NapD is a small bacterial chaperone for the periplasmic nitrate reductase NapA. The site considered here is a face of its β-sheet, with adjoining loops and part of a helix, where hydrophobic side chains are bordered by acidic ones. The binder is an antibody Fv, numbered sequentially along each chain rather than by an antibody scheme. All structures and outcomes are computed predictions, untested by experiment.

Target sequence: MPIFSYLAIPEKNAVDEMCAELEATPHCEVITADKKEVVILVTDTPDNDTEEKLQQQLKNIKSLQSLSMTFGHADEELTREAQG

Starting Fv: VH: EVQLQESGPSLVKPSQTLSLTCSVTGDSSKKNFVSWIRKFPGNKLEYMGYISRKGITFYHPSLKSRISITRDTSKNQYYLQLNSVTTEDTATYYCARDLFEYWGQGTSVTVSS VL: DIVLTQSPATLSVTPGDSVSLSCRASQSIEELLHWYQQKSHESPRLLIKYGSDLASGIPSRFSGSGSGTDFTLSINSVETEDFGMYFCQQLFNLLFTFGGGTKLEIK

Co-folded model of the target and the binder:
Amino acid sequence: MPIFSYLAIPEKNAVDEMCAELEATPHCEVITADKKEVVILVTDTPDNDTEEKLQQQLKNIKSLQSLSMTFGHADEELTREAQG
Amino acid sequence: EVQLQESGPSLVKPSQTLSLTCSVTGDSSKKNFVSWIRKFPGNKLEYMGYISRKGITFYHPSLKSRISITRDTSKNQYYLQLNSVTTEDTATYYCARDLFEYWGQGTSVTVSS
Amino acid sequence: DIVLTQSPATLSVTPGDSVSLSCRASQSIEELLHWYQQKSHESPRLLIKYGSDLASGIPSRFSGSGSGTDFTLSINSVETEDFGMYFCQQLFNLLFTFGGGTKLEIK
């Protein structure tokens, strides 16, 4: 099961909207502190196909400026090649 | 105010399973993200893993083959199981919530024959 | 893996002194570092969030600075209740690694 964490950077003045959209997205959970100046996104998907679909869905979130992966772990990596 | 309290046996024999409970009272309403951390003799802290509000678990890779974190949301309790313990698992065990803003008092566990 | 190196290992001071404790990360973790105090027989207490943000209920004599790889916890005019262990922790990734700690003790 692929598990990734990211630093999530919102568009200007869009932190609350970004957090709400990420929390509503299946397989996503947002880790925030009181200030929400730093937003950590954790994704946990059952397989690589679901992970790929999630990545495409995340690209469509308008309130999200960027995601920078900070941790990645996949349970089954035998048939998938990592591409940067 | 949120309060956490760890409970469980203080002595466990090698090769057995360590089972601990974190009981949470009060409500921060933001996140119910509960982590387990342990402190070894010599003041070394080790992050063990978490269970999130949505039930997503993460386990430190060094423990992944032996650890299980579960919960009962109706009781607001969170559970740690650590299988096949050795004397190296002797430590004070803590639960913590909300990105480590709230910590329990800790429970001391000795693994010894 | 991210390694956090805290220095010095032990710092002996007299109440009223001002001190600085160092935490160095083996790679940039941006500002994603927490500082904790742990007194004897107590659980860790969050002091500083995200490098510089004072946690709720923490006296203003505590402050944090730094980003990237070099972080400092400062205590202005140490009080007797401040003696104990101090730990840094990275929140850059899910390993949430802790530093080895600095013991602040009375001289």

In the starting model, heavy S52, R53 and K54 of CDR-H2 make polar contacts around target E23 and E29. Heavy F33 and L99 rest on target I31, while light L94 of CDR-L3 lies against target I3, S5, V42 and F71. Each variant is made from and compared with the parent, meaning the best design so far.

Heavy T57V + light Y50W + light L94N ranks lower than the starting design. In the parent, light Y50 lies against target A33 and V38, and heavy T57 only grazes the target. The variant cannot be placed reliably, so its contacts are unknown. One plausible cost is putting a polar amide on the largely hydrophobic patch covered by light L94.

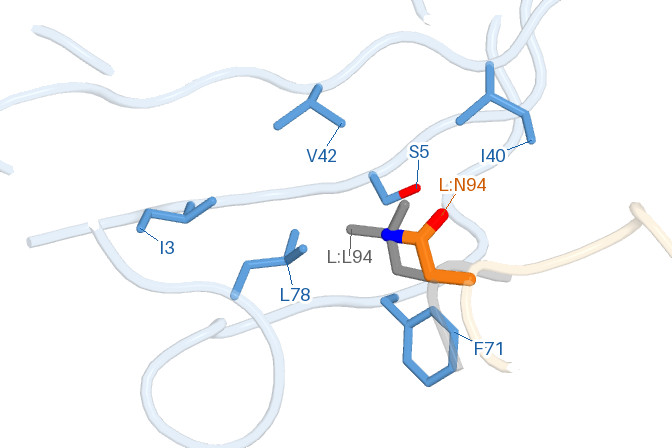
Light L94N is shown near target I3, S5, V42 and F71, with the old side chain gray, the new one orange and target residues blue. Only one of the repeated predictions is pictured each time, with dashes for its possible hydrogen bonds; the text follows the consensus of the predictions, so the two can differ.

Heavy K54D + light F92T + light L94M is predicted to impair binding severely. The parent's heavy K54 forms a salt bridge with target E23, and light F92 contacts target L7 and T70. No dependable pose emerges, but an aspartate beside target E23 and E29 would probably be repelled. The light-chain substitutions may add to the loss.

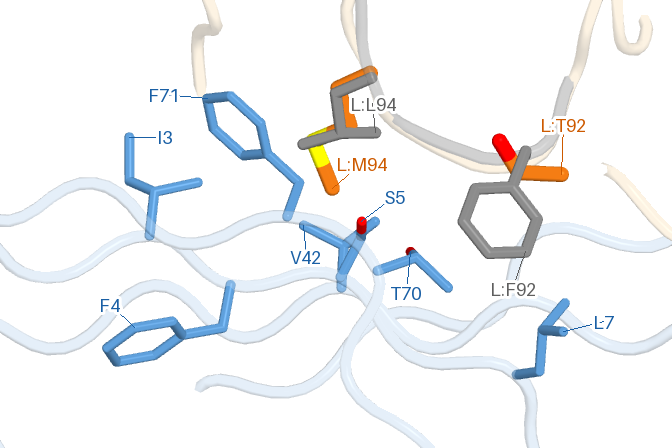
Light L94M and F92T are laid onto the parent's pose, beside target L7, V42, T70 and F71.

With heavy Y50K + light L94H, affinity is expected to fall sharply. Both original residues reach target V42, heavy Y50 only marginally. The new arrangement is uncertain, although a charged lysine and a polar imidazole both seem poorly matched to this nonpolar part of the sheet.

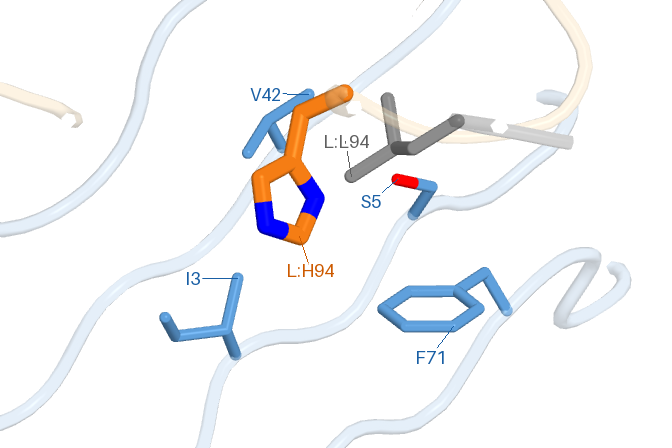
Light L94H appears with target I3, S5, V42 and F71.

Heavy N32R + heavy I56K + light F92Y ranks far higher and becomes the parent. Light Y92 keeps the packing and backbone hydrogen bond to target T70 but leaves target L7. Heavy K56 only brushes target E29 and D44, whereas isoleucine packed against the latter, and heavy position 32 has no steady contact before or after. The pose shifts: heavy R53 gains a hydrogen bond to the target V30 backbone and heavy L99 reaches target T32, while heavy K54 loses its salt bridge and heavy K64 its hydrogen bond to target H73. Added positive charge may suit the acidic surface, but no single substitution can be credited.

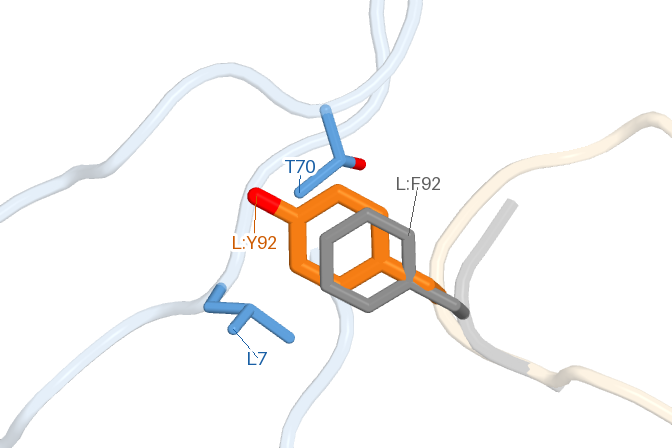
Light F92Y is drawn beside target L7 and T70.

Heavy R53K + heavy F58L is predicted to improve binding, and both substitutions are carried forward. Heavy K53 retains the salt bridge to target E23 and the backbone hydrogen bond to target E29, though not the bond to target V30. Heavy L58 gives up the ring's packing on target F71 and just reaches target I3. Elsewhere, heavy Y102 gains a hydrogen bond to target D34. The local contacts, mostly reduced, do not explain the gain.

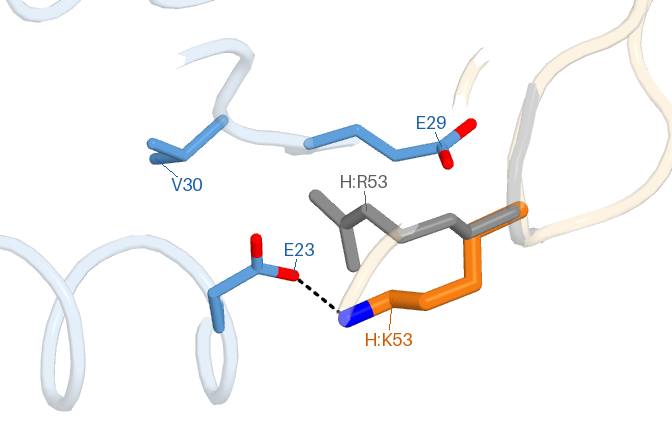
Heavy R53K is shown with target E23, E29 and V30.

Heavy L58V + light L32V is expected to reduce affinity. Light V32 contacts target L7 in place of V38, and heavy V58 grazes target L78. In the shifted pose, heavy K53 loses its salt bridge to target E23, and heavy R97 and Y102 lose their bonds to target D34. Heavy K54 and light K49 take over these acidic partners, apparently without compensating fully.

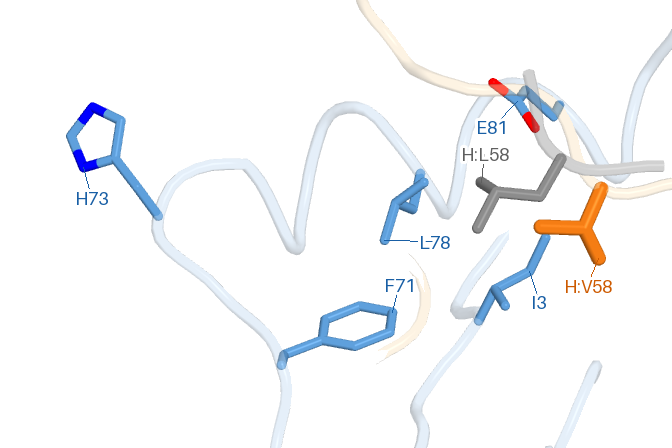
Heavy L58V is seen with target I3, F71, H73 and L78.

Heavy F33P + light L95G ranks far below the parent. The heavy F33 ring spans target E29, I31 and V42, whereas proline makes no lasting contact. Light position 95 has none in either model. The Fv shifts, and heavy K53 and K54 lose their backbone hydrogen bonds to target E29. Removal of the ring is a likely cause, although proline and glycine could each also reshape a loop.

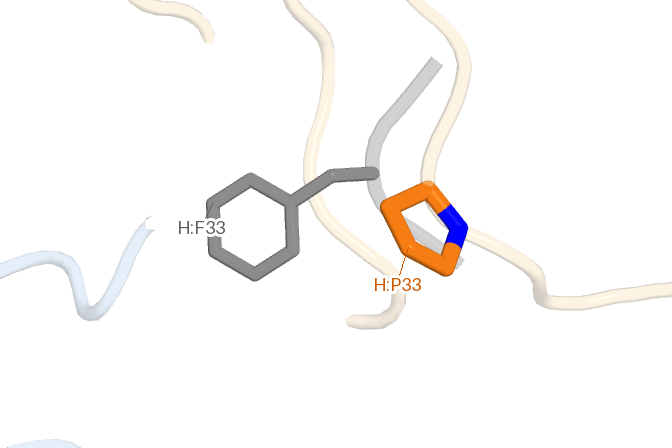
Heavy F33P is shown with the parent laid onto the variant's pose, and no target residue is near enough to draw.

For light L91S + light L94F, the prediction is greatly impaired binding. Light position 91 remains at the fringe of target I40, and light F94 keeps the leucine's partners while adding target I3. Across the interface, however, heavy K53 and K54 lose their backbone bonds to target E29. Extra bulk in CDR-L3 may disturb the alignment of CDR-H2, or serine may support its own loop less well.

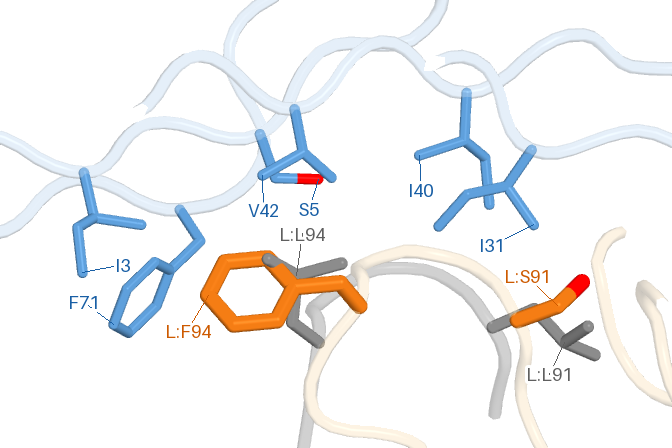
Light L94F and L91S are drawn with target I3, S5, I40, V42 and F71.

Heavy F33Y + heavy L99I is expected to reduce affinity substantially. Heavy Y33 hydrogen-bonds to the target V30 backbone and stays on target I31, but no longer covers target E29 or V42. Heavy I99 keeps the leucine's contacts with target I31 and T32. The altered ring packing, together with a new approach of acidic heavy D98 to target D34, may outweigh the added hydrogen bond.

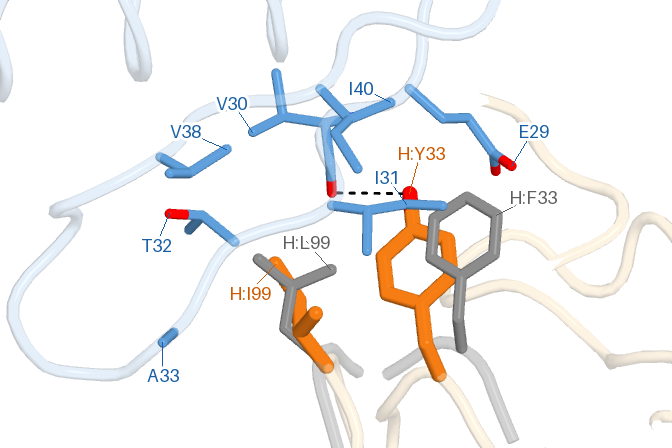
Heavy L99I and F33Y appear alongside target E29, V30, I31 and T32.

Heavy K54R + light Y50G + light L91A ranks much lower. Heavy R54 keeps the lysine's contacts and adds hydrogen bonds to the backbone of target E23 and T25. Glycine removes the light Y50 ring from target E37 and V38, while light position 91 still only skims target I40. Lost aromatic packing is a reasonable explanation, though the arginine's own effect cannot be separated.

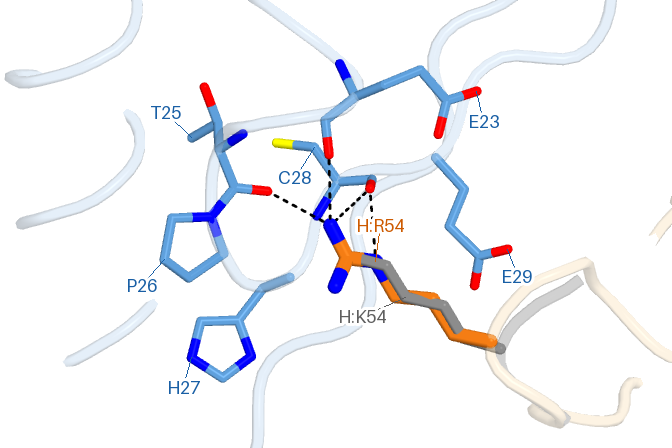
Heavy K54R is shown beside target E23, T25, C28 and E29.

Heavy F33I + light L94E is predicted to weaken binding greatly. In the parent, both positions pack against target V42 and its neighbours. The variant has no trustworthy pose, but it lacks the flat ring over target I31, and burying a carboxylate near target F71 would probably be costly.

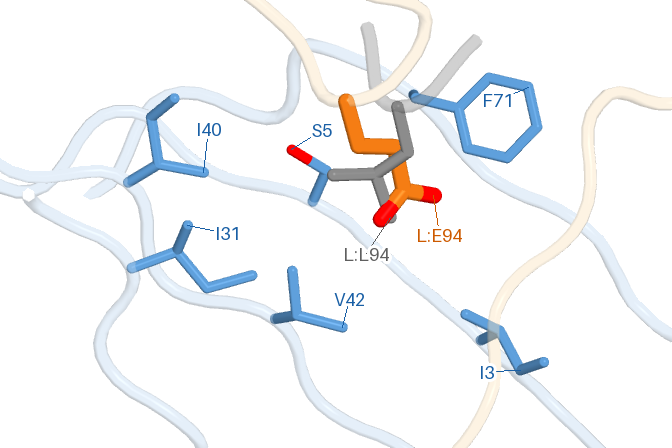
Light L94E is drawn among target I3, S5, V42 and F71.

The variant heavy K54D + heavy L99H ranks far lower. Heavy K54 normally bonds to the target C28 backbone and lies along target E29, and heavy L99 covers target I31 and T32. Their replacements cannot be located with confidence. Charge repulsion again offers an explanation, possibly compounded by a polar ring at a hydrophobic contact.

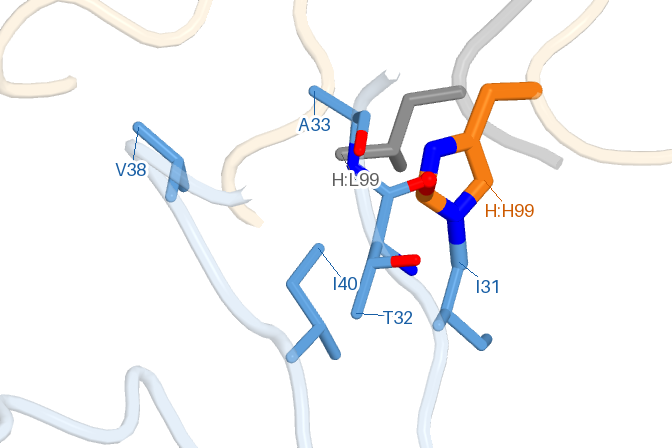
Heavy L99H is seen with target I31, T32, A33 and V38.

Heavy E101D + light F96L brings a large expected reduction in affinity. The shorter heavy D101 no longer sits near the like charge of target D34, but it also leaves target A33. Light L96 loses a faint contact with target I31. Heavy Y102 loses its bond to target D34, and light L32 and Y50 lose packing on target V38 and E37, respectively, suggesting a looser fit around this target loop.

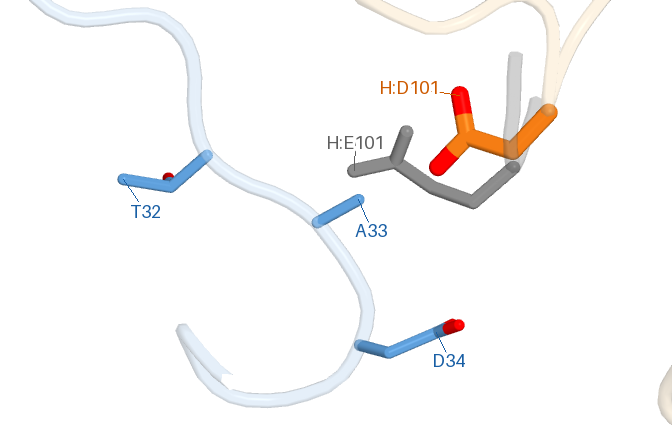
Heavy E101D is shown with target T32, A33 and D34.

Heavy K56L + light E30I leaves predicted binding essentially unchanged, and the parent is retained. Leucine lies against target D44 as lysine does, and light I30 gives up only a marginal contact with target L7. Unless the effects cancel, neither original charge seems essential.

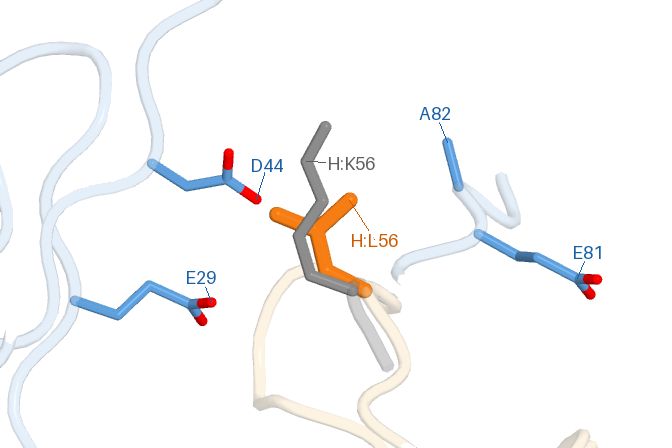
Heavy K56L appears near target E29, D44, E81 and A82.

Heavy Y50F + heavy K53R + heavy K56E is predicted to impair binding strongly. No reliable model of the complex results. Arginine at heavy position 53 is accommodated in earlier parents, so suspicion falls more on the glutamate, at a position that faces acidic target D44. Loss of the hydroxyl from heavy Y50, near target V42, may also matter.

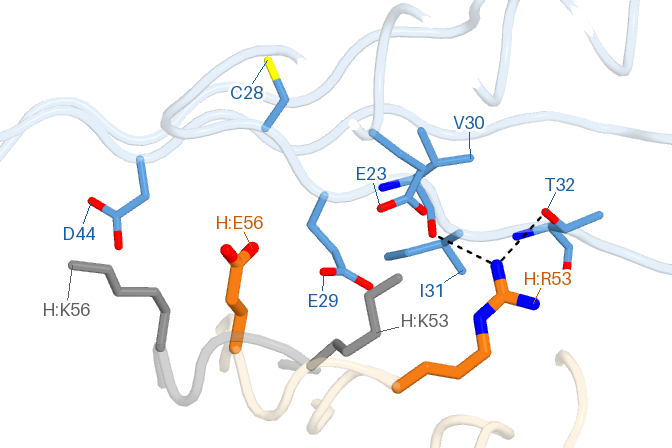
Heavy K53R and K56E are drawn with target E23, E29, V30 and D44.

Heavy K53I + light L32V falls far below the parent in rank. Isoleucine loses the salt bridge to target E23 and the backbone bond to target E29, keeping only glancing contact. Light V32 again trades target V38 for L7. A new salt bridge from heavy R32 to target D34 appears insufficient to offset these changes.

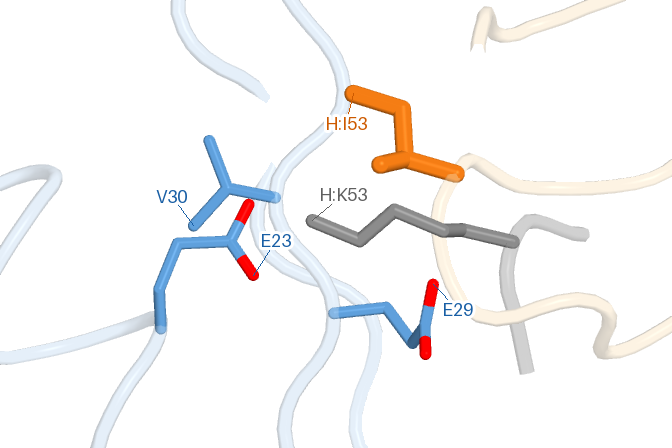
Heavy K53I is shown beside target E23, E29 and V30.

Light N93S + light F96Y is expected to enhance affinity, and both substitutions are kept. Light S93 touches target T70 and F71 only slightly, where asparagine packed against the latter, and light Y96 stays at the edge of target I31 like the phenylalanine. Light D53 also comes near the like charge of target E37. These contacts do not account for the improvement.

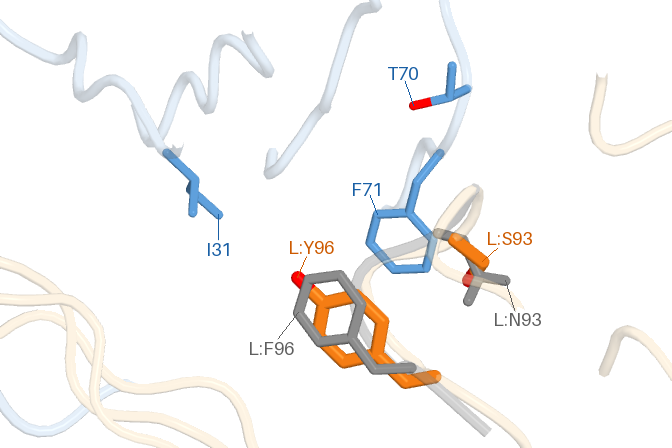
Light N93S and F96Y appear with target I31, T70 and F71.

The best design overall is therefore heavy N32R + R53K + I56K + F58L combined with light F92Y + N93S + F96Y. It ranks far higher than the start, and its interface is modelled with confidence.

Final Fv: VH: EVQLQESGPSLVKPSQTLSLTCSVTGDSSKKRFVSWIRKFPGNKLEYMGYISKKGKTLYHPSLKSRISITRDTSKNQYYLQLNSVTTEDTATYYCARDLFEYWGQGTSVTVSS VL: DIVLTQSPATLSVTPGDSVSLSCRASQSIEELLHWYQQKSHESPRLLIKYGSDLASGIPSRFSGSGSGTDFTLSINSVETEDFGMYFCQQLYSLLYTFGGGTKLEIK

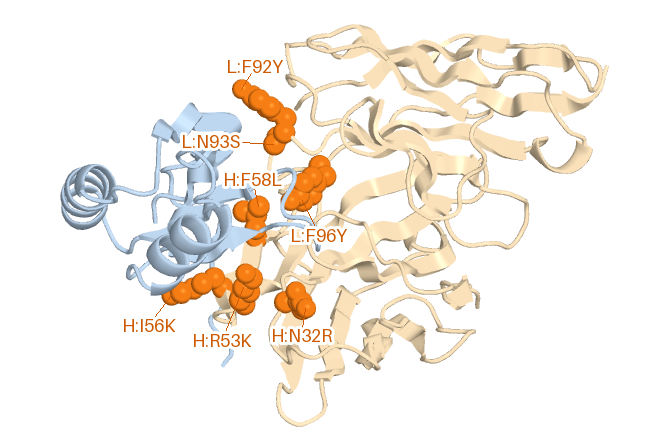
The final complex is shown with NapD pale blue, the Fv pale orange and side chains that differ from the start as orange spheres.

The predictions favor a binder that covers the NapD sheet with closely fitting hydrophobic side chains: phenylalanine at heavy 33 over target I31 and V42, leucine at heavy 99 over target I31 and T32, and leucine at light 94 against target S5, V42 and F71. Light L32 and Y50 extend this cover to target V38, and light Y92 holds target T70. Every variant altering heavy 33, heavy 99 or light 94 ranks lower, even with similar side chains, although each also carries other substitutions.

Around the acidic rim, the predictions favor basic residues and hydrogen-bond donors. Heavy K53 pairs with target E23, heavy S52, K53 and K54 bond along target C28 to V30, heavy R97 and Y102 engage target D34, and light K49 pairs with target E37. Heavy 56 accepts lysine or an aliphatic residue. The changes to avoid are acids at heavy 54 or 56, loss of the positive charge at heavy 53, polar or bulkier groups at light 94, and trimming of light L32, Y50 or L91. New contacts are a poor guide on their own when they come at the expense of the central packing or the backbone bonds to target E29.